Scientist: The target is a cupin type-1 domain-containing protein from Acidobacteriota: MTKKLALLSLLAIPFLLARSDEPTPEGVGHWSASALGHVTQSLSADAASDPHHLAVKQLTDYPNESFLLVHREADGQPEWHETQADVFFVQSGSATLVVGGTLLNGETVAPHEKRNGTIQGGFRRKLVAGDVVRIPARMPHQLLLDGAHQFNYLVVKVKGY

The starting design is a 93-residue minibinder: SVSYDVELEAGYVAYLEGIEDEDGNVTEWVLYVFRRDEDSGDSDDYIIVYKRTFSLDEVSEVDSFEASQTGPDPDNVDIEVKINGVVVLELSQ

Backbone model:
């Protein structure tokens, strides 16, 4: 019967594709745009009561990198990381990145980590949604909102520097 | 900058930092003992449990920095720190 053969041919074609219900291979991480959006909404609520108007969610911590979602409603402190680079993926809002220069009076707050003080000099770059920026290890940086209401970004912290 | 660290068990870190002037000369050394904040999901959350500044008369050059602990239990840990082979800290937690 020729009709039965045609139906079998259609079923065979989909069989060559990976099934959608197969488990993700070990070590693969995935955060959908919707999942990231829900986390950012939760962080916005948390930041409203935070004395620094900041909220952070660590999504994961791998041996060589970690992922954080960050929500800011105020200027950030100067930051300096001895052994890691930062990669920012801007989700929404805007800010001015101050990067480079000299960190004066930075305070050690953890191993290989300084905060506070003042960045003297440096380069300024406006960041908007969709932007990607890499900041090398040992380079001072600070995010200034410059009148923006909020700034939301994903940070990939790359270790081993 | 010049720094040394030893990761201990139970989330403790011994950390030694040389504070440099504008010319890059070390003017003092600061010893920290940090403990990971176990109530936080952020891997960068640490508590300072000990801090001491050494003048150059006390520590001038650092040839070695060593730390050890007894036991992995965060509620019953003794920490020993040596600079240049000399014990500078015995801390109980």
């Amino acid at each position: 019967m020729t009709k039965k053969l045609a139906l079998l041919s259609l079923l065979a074609i989909p069989f060559l594709l990976a099934r959608s219900d197969e488990p993700t291979p070990e070590g693969v991480g995935h955060w959908s745009a919707s999942a990231l959006g829900h986390v950012t909404q939760s962080l916005s609520a948390d930041a409203a009561s935070d004395p620094h108007h900041l909220a952070v969610k660590q999504l994961t911590d791998y041996p060589n990198e970690s992922f954080l979602l960050v929500h800011r409603e105020a200027d950030g402190q100067p930051e300096w990381h001895e052994t890691q680079a930062d990669v920012f993926f801007v989700q929404s809002g805007s800010a001015t990145l101050v990067v480079g220069g000299t960190l004066l009076n930075g305070e050690t707050v953890a191993p290989h980590e300084k905060r506070n003080g003042t960045i003297q000099g440096g380069f300024r770059r406006k960041l908007v949604a969709g932007d990607v920026v890499r900041i090398p290890a040992r380079m001072p940086h600070q995010l200034l909102l410059d009148g923006a209401h909020q700034f939301n970004y994903l940070v990939v912290k790359v270790k081993g520097y | 900058s010049v720094s040394y660290d030893v990761e201990l068990e139970a989330g403790y870190v011994a950390y030694l930092e040389g504070i440099e002037d504008e010319d890059g000369n070390v003017t003092e050394w600061v010893l920290y003992v940090f403990r990971r904040d176990e109530d936080s999901g952020d891997s960068d959350d640490y508590i300072i449990v000990y801090k001491r500044t050494f003048s150059l008369d006390e520590v001038s050059e650092v040839d070695s920095f060593e730390a050890s602990q007894t036991g992995p239990d965060p509620d019953n840990v003794d920490i020993e720190v040596k600079i240049n082979g000399v014990v500078v800290l015995e801390l109980s937690q």

Where do they meet?

Colleague: All the structures and outcomes here are computed predictions, and none comes from an experiment. The site centers on the target's Thr108, Val109 and Ala110, in a strand, and Pro111 and His112, in the following loop. Binder Val13, Tyr15, Tyr32, Phe34 and Tyr46 pack along this stretch. Around them, binder Ser3, Asp5, Glu17 and Ser43 hydrogen-bond to target Glu82, His112, Thr108 and Gln58, respectively.

Scientist: The first step changes binder Tyr15 to Ser, Phe34 to Asp and Tyr46 to Ile. All three rings touch target Pro111 and its neighbors. What happens?

Colleague: The variant scores far below the starting design, with no reliable bound arrangement. Removing three rings and putting a carboxylate beside a nonpolar patch probably dismantles the packing, though the effects can't be separated.

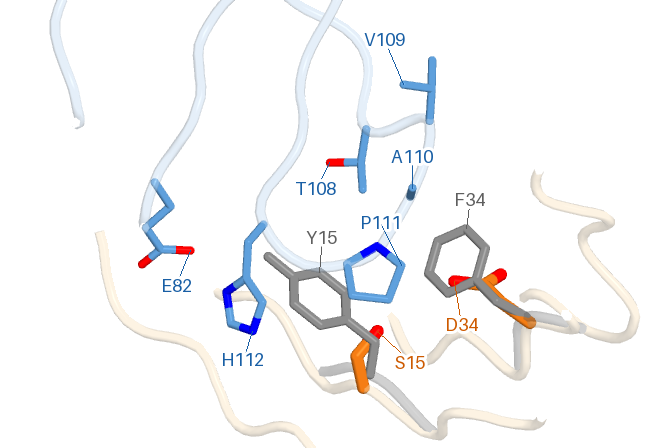
Binder Phe34 to Asp and Tyr15 to Ser, overlaid on the earlier pose near target Thr108 through His112, with old side chains gray, new ones orange and target residues blue. Throughout, dashed lines are the polar contacts of just the one model drawn; only those that persist from model to model count as bonds in the text.

Scientist: Next come binder Asp5 to His, Tyr15 to Ile and Phe34 to Ile. The aspartate bonds to target His112, and both rings meet target Pro111.

Colleague: Predicted binding is much weaker, and the binder's placement is uncertain. Isoleucine is hydrophobic, but its branched shape may be a poor replacement for a flat ring. Losing the aspartate could also matter.

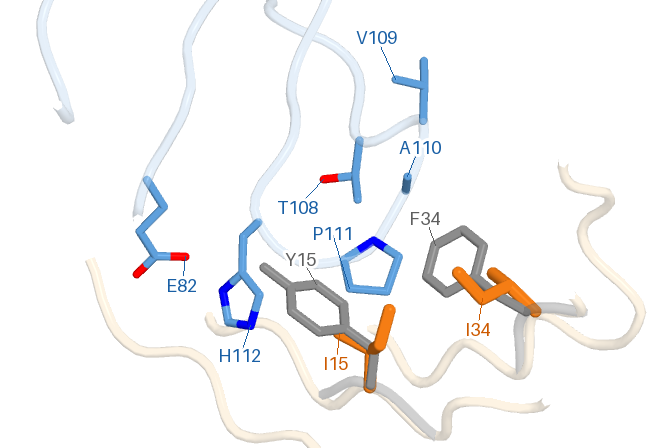
Binder Tyr15 to Ile and Phe34 to Ile, overlaid on the earlier pose beside target Thr108 through His112.

Scientist: What about binder Tyr15 to Ala, Glu17 to Ile, Phe34 to Arg and Tyr46 to Phe? The rings surround target Pro111, while the glutamate bonds to target Thr108 and forms a salt bridge with target Lys114.

Colleague: This scores far below the start, and no dependable complex emerges. Alanine offers little packing surface and arginine brings charge to a nonpolar contact, so either could contribute.

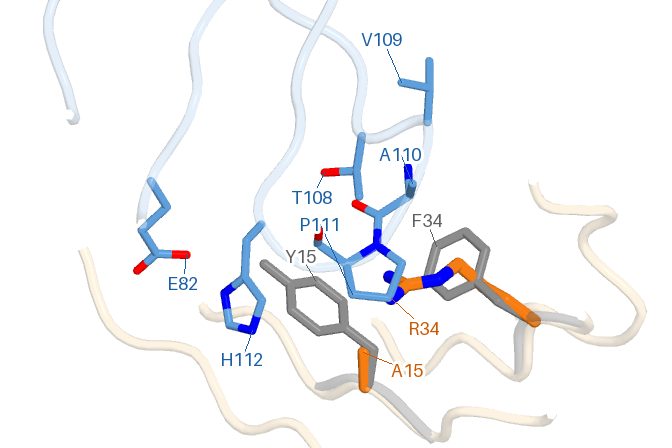
Binder Phe34 to Arg and Tyr15 to Ala, overlaid on the earlier pose around target Pro111.

Scientist: Binder Glu9, in the first strand, has no steady contact with the target. How does Glu9 to Lys fare?

Colleague: It scores above the start and becomes the current lead. The lysine has no steady partner on the target either, so the contacts don't explain why this charge reversal helps.

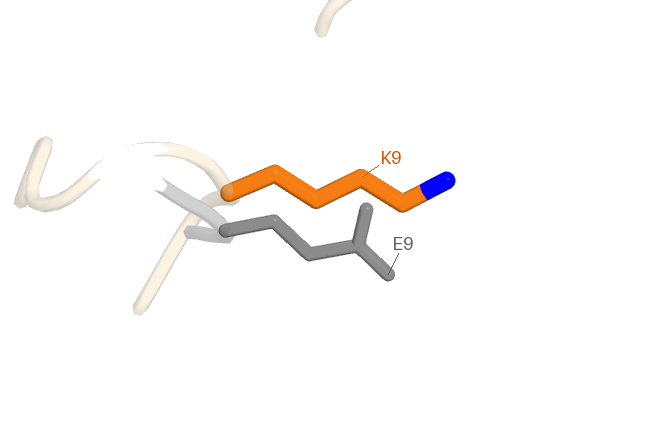
Binder Glu9 to Lys, with no target residue near enough to draw.

Scientist: Now four substitutions in the binder's loops: Val26 to Ile, Asp42 to Asn, Ser43 to Pro and Pro74 to Ala. The aspartate grazes target Gln58, the serine hydrogen-bonds to it, and the others have no steady contact.

Colleague: Predicted binding is stronger, so all four join Lys9 in the current lead. Binder Asn42 rests against target Val56, and binder Pro43 against target Gln58 and Leu68, while the other two remain out of contact. Proline may stiffen the loop while offering a nonpolar surface, but no single substitution can take the credit.

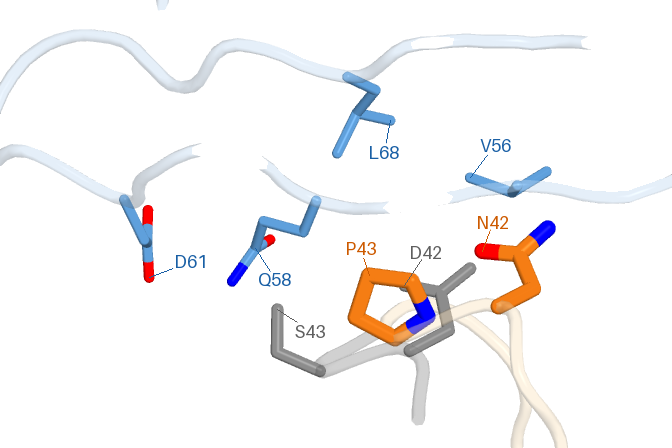
Binder Ser43 to Pro and Asp42 to Asn beside target Val56, Gln58 and Leu68.

Scientist: And binder Val49 to Ala? That valine is in the fourth strand, with no lasting target contact.

Colleague: It scores about level with the current lead, which is kept. Alanine doesn't engage the target either, consistent with a position that matters little to the interface.

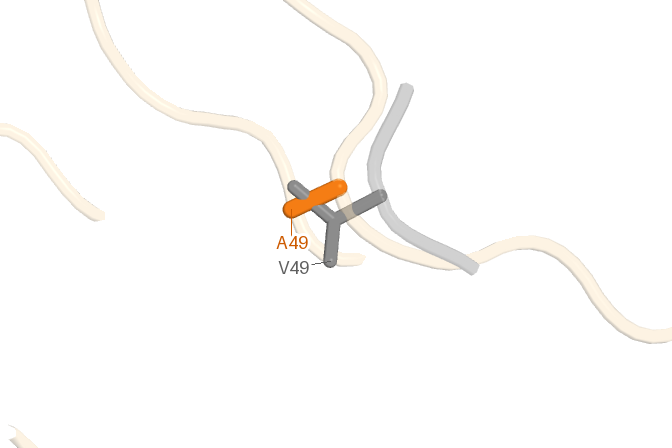
Binder Val49 to Ala, with no target residue within drawing range.

Scientist: Take binder Ser3 to Lys, Tyr15 to Ile, Glu17 to Asp and Phe34 to Lys. In the current lead, the serine bonds to target His112 and the tyrosine to that residue's backbone. The glutamate reaches target Thr108 and Lys114, and the phenylalanine covers target Val109 through Pro111.

Colleague: Together they score far below the current lead, without a trustworthy pose. Isoleucine can't supply tyrosine's hydrogen bond, aspartate has a shorter reach, and lysine puts charge by the nonpolar patch. Any of these might be responsible.

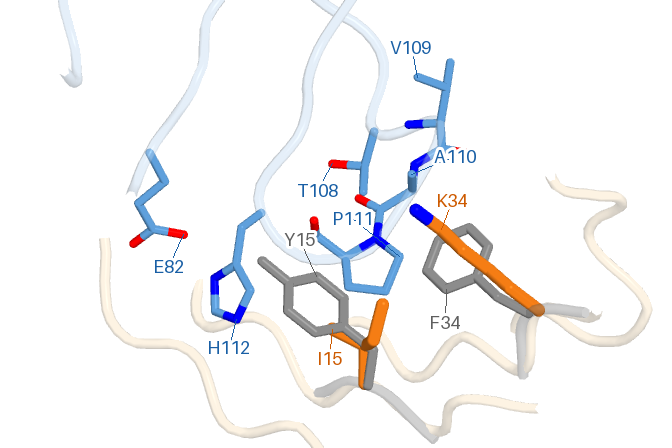
Binder Phe34 to Lys and Tyr15 to Ile, overlaid on the earlier pose near target Val109 through His112.

Scientist: Another step combines binder Ser1 to Arg, Glu17 to Ser, Pro43 to Tyr and Tyr46 to Ile. On the target, the serine bonds to Glu82, the glutamate meets Thr108 and Lys114, the proline Gln58 and Leu68, and the tyrosine Ala110 and Pro111.

Colleague: Predicted binding is far weaker, and the docking is unresolved. Arginine could in principle pair with target Glu82, but disturbing the central packing and its surroundings probably outweighs any such benefit.

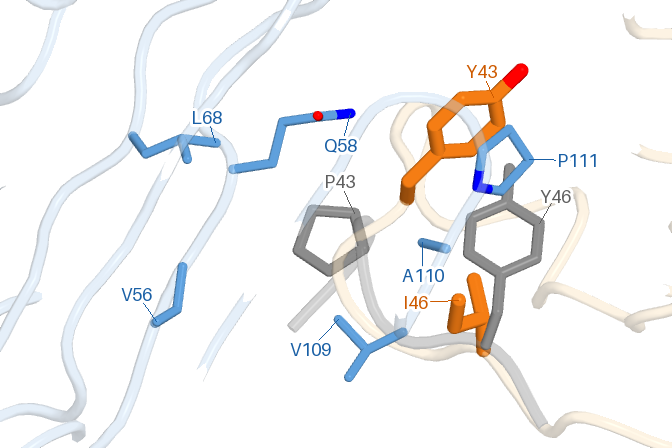
Binder Tyr46 to Ile and Pro43 to Tyr, overlaid on the earlier pose by target Gln58, Leu68, Ala110 and Pro111.

Scientist: Suppose binder Ser1 to Arg and Tyr46 to Ile come with Phe34 to Tyr. That involves the bond to target Glu82 and two rings on target Ala110 and Pro111.

Colleague: The result scores far below the current lead, with no secure placement. An added hydroxyl at binder position 34 might be awkward to bury, but the other substitutions could account for the whole loss.

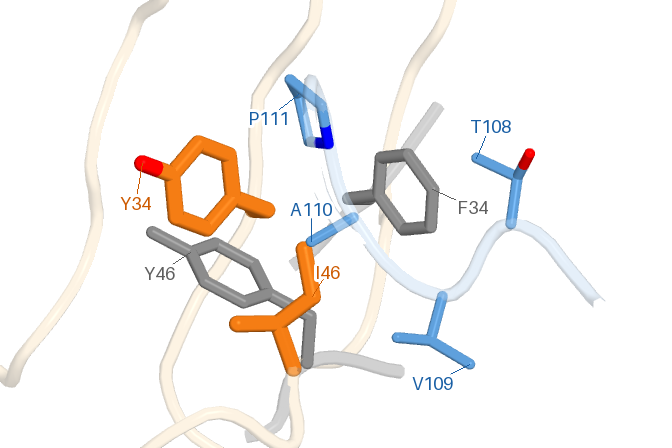
Binder Phe34 to Tyr and Tyr46 to Ile beside target Thr108 through Pro111.

Scientist: How about binder Glu17 to Tyr, Phe34 to Thr and Tyr46 to Lys? The glutamate pairs with target Lys114, and the rings share target Ala110 and Pro111.

Colleague: Modelled binding is much weaker, leaving the new contacts uncertain. The salt bridge is no longer possible, and the polar replacements for the two rings likely suit the nonpolar patch poorly.

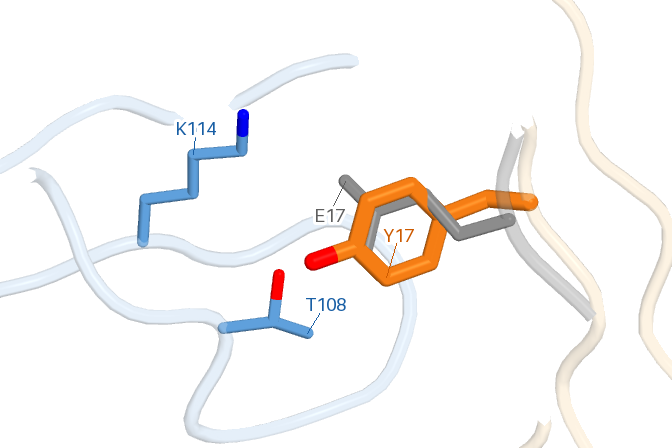
Binder Glu17 to Tyr, overlaid on the earlier pose near target Thr108 and Lys114.

Scientist: What does binder Tyr46 to Ile do alone? The tyrosine lies in the fourth strand, against target Ala110 and Pro111.

Colleague: It scores far below the current lead. Isoleucine only brushes target Val109 and Ala110, the binder shifts, and binder Glu17 loses its salt bridge to target Lys114. The ring's reach toward the proline seems to hold the binder in position. This substitution may also explain much of the loss in the earlier combinations containing it.

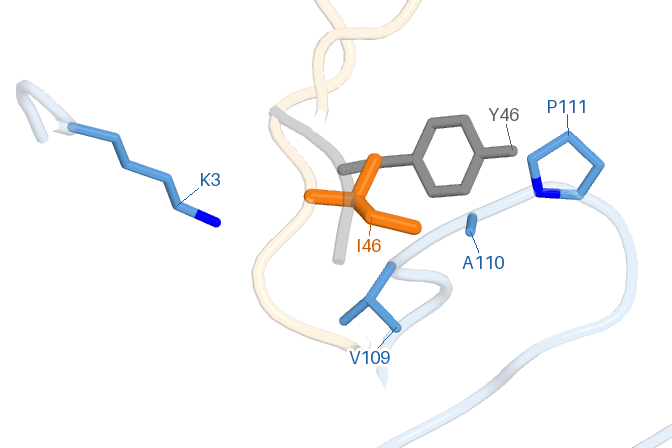
Binder Tyr46 to Ile with target Val109, Ala110 and Pro111.

Scientist: Then binder Asp5 to Tyr and Tyr15 to Thr accompany Tyr46 to Ile. The first two originally bond to target His112, and both original tyrosines touch target Pro111.

Colleague: Predicted binding is again far weaker than the current lead's, with no settled pose. A new ring at binder position 5 apparently can't make up for the two removed.

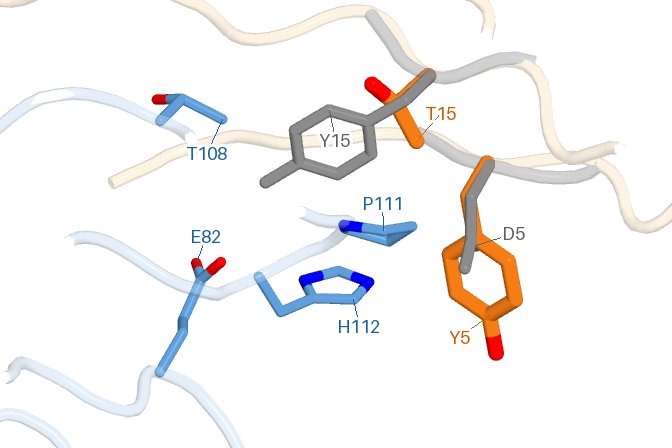
Binder Tyr15 to Thr and Asp5 to Tyr, overlaid on the earlier pose near target Pro111 and His112.

Scientist: Next are binder Glu28 to Ala, Tyr32 to Phe and Phe65 to Val. Of these strand residues, only the tyrosine steadily touches the target, at Thr108.

Colleague: This scores above the current lead, and all three are carried forward. Binder Phe32 still leans on target Thr108, so that packing doesn't need the hydroxyl. The other two stay out of contact, and binder Glu17 loses its salt bridge to target Lys114. The contacts leave the gain unexplained.

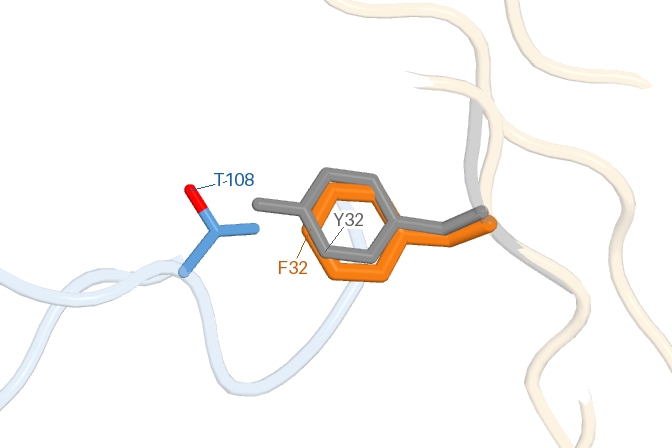
Binder Tyr32 to Phe beside target Thr108.

Scientist: What follows from binder Tyr15 to Leu, Phe34 to Val and Asn42 to Leu? The rings span target Thr108 through His112, and the asparagine touches target Val56.

Colleague: Much weaker predicted binding, and no convincing complex. The smaller replacements for the rings may leave gaps, and leucine's side chain can't bond to the backbone of target His112.

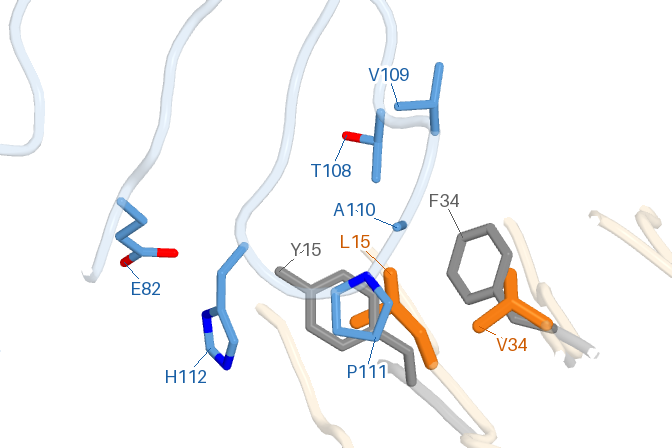
Binder Tyr15 to Leu and Phe34 to Val near target Thr108 through His112.

Scientist: Consider binder Phe34 to Met alone, where the ring extends from the third strand over target Val109, Ala110 and Pro111.

Colleague: Predicted binding is essentially unchanged, and the current lead keeps phenylalanine. Methionine covers the same residues, suggesting that a large, flexible nonpolar side chain can stand in for this ring.

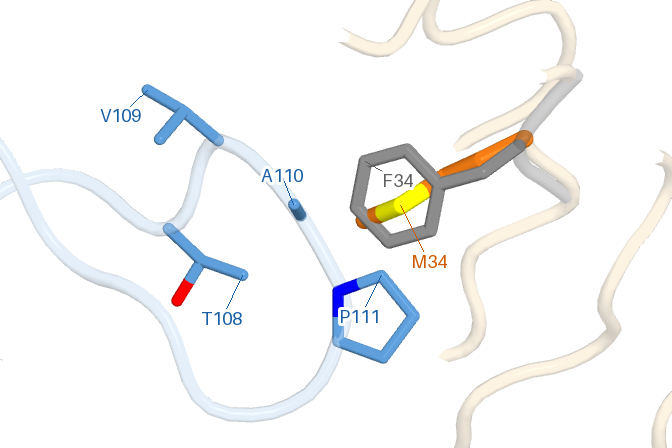
Binder Phe34 to Met with target Val109, Ala110 and Pro111.

Scientist: And binder Phe34 to Arg, facing that same patch?

Colleague: That scores far below the current lead and can't be placed reliably. Arginine is long and flexible too, so the likely problem is burying its charged end against nonpolar side chains.

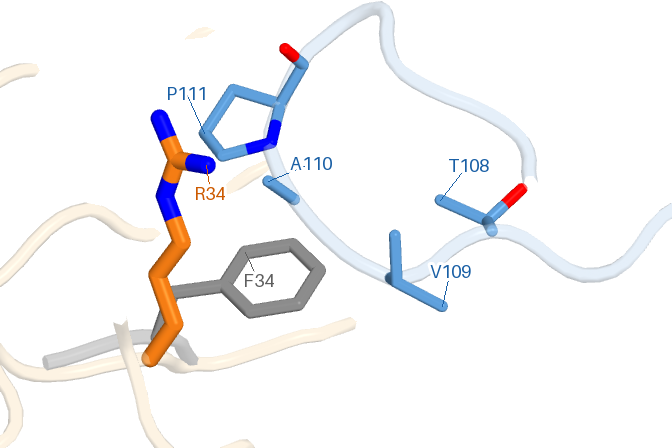
Binder Phe34 to Arg, overlaid on the earlier pose by target Val109, Ala110 and Pro111.

Scientist: What of binder Asn42 to Asp, Ile48 to Thr and Gln93 to Leu? The asparagine rests on target Val56, the isoleucine skims target Thr108, and the glutamine has no steady contact.

Colleague: The variant scores about the same, so the current lead stays. Binder Asp42 still meets target Val56, binder Thr48 grazes target Val109, and the leucine remains out of contact. Binder Glu17 regains its salt bridge to target Lys114, and binder Phe34 also reaches target Thr108. These additions seem either to count for little or to be offset.

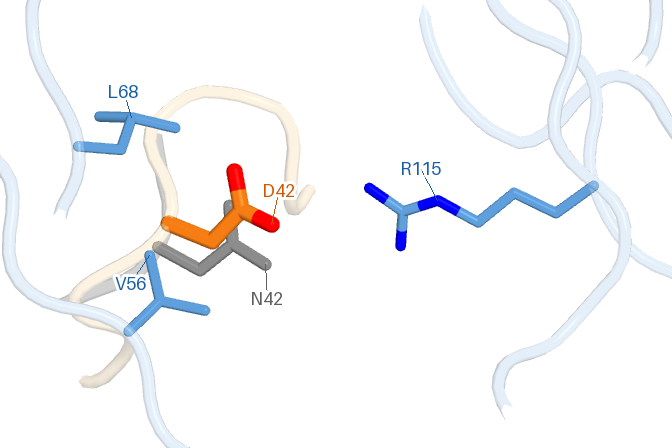
Binder Asn42 to Asp near target Val56, Leu68 and Arg115.

Scientist: Which design is best overall?

Colleague: The one carrying Glu9 to Lys, Val26 to Ile, Glu28 to Ala, Tyr32 to Phe, Asp42 to Asn, Ser43 to Pro, Phe65 to Val and Pro74 to Ala. It scores far above the start and has a confidently predicted interface. Its sequence is: SVSYDVELKAGYVAYLEGIEDEDGNITAWVLFVFRRDEDSGNPDDYIIVYKRTFSLDEVSEVDSVEASQTGPDADNVDIEVKINGVVVLELSQ

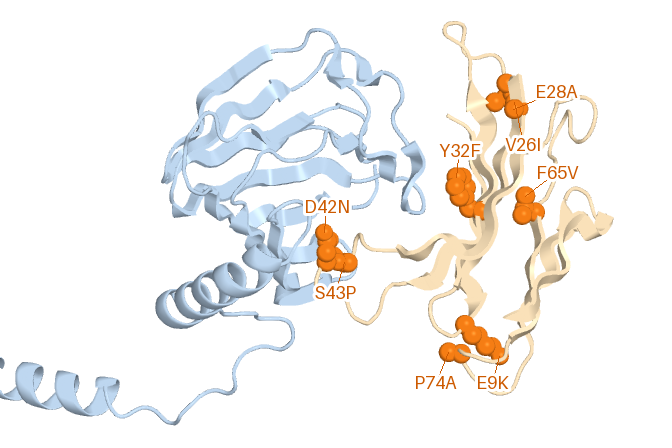
The whole final complex, with the target pale blue, the binder pale orange and side chains that differ from the start as orange spheres.

Scientist: So what does this target want from a binder?

Colleague: The predictions favor broad nonpolar packing around target Pro111, supplied by binder Val13, Tyr15, Phe34 and Tyr46. Binder position 34 accepts phenylalanine or methionine, and position 46 strongly prefers tyrosine to isoleucine. Binder Tyr15 both packs and bonds to the backbone of target His112, so it looks worth keeping, although it is never changed alone. At binder position 32, either phenylalanine or tyrosine covers target Thr108.

Around that center, the favored design has binder Pro43 on target Gln58 and Leu68, and binder Asn42 on target Val56, where aspartate also fits. Binder Ser1, Asp5 and Glu17 hydrogen-bond to target Glu82, His112 and Thr108, respectively. Binder Asp44 pairs with target Arg115, despite the like charge of target Glu113 nearby, while the salt bridge to target Lys114 appears dispensable. The predictions argue against putting charge on the target's Val109 to Pro111 patch, and against trading the central rings for short or branched side chains, even hydrophobic ones.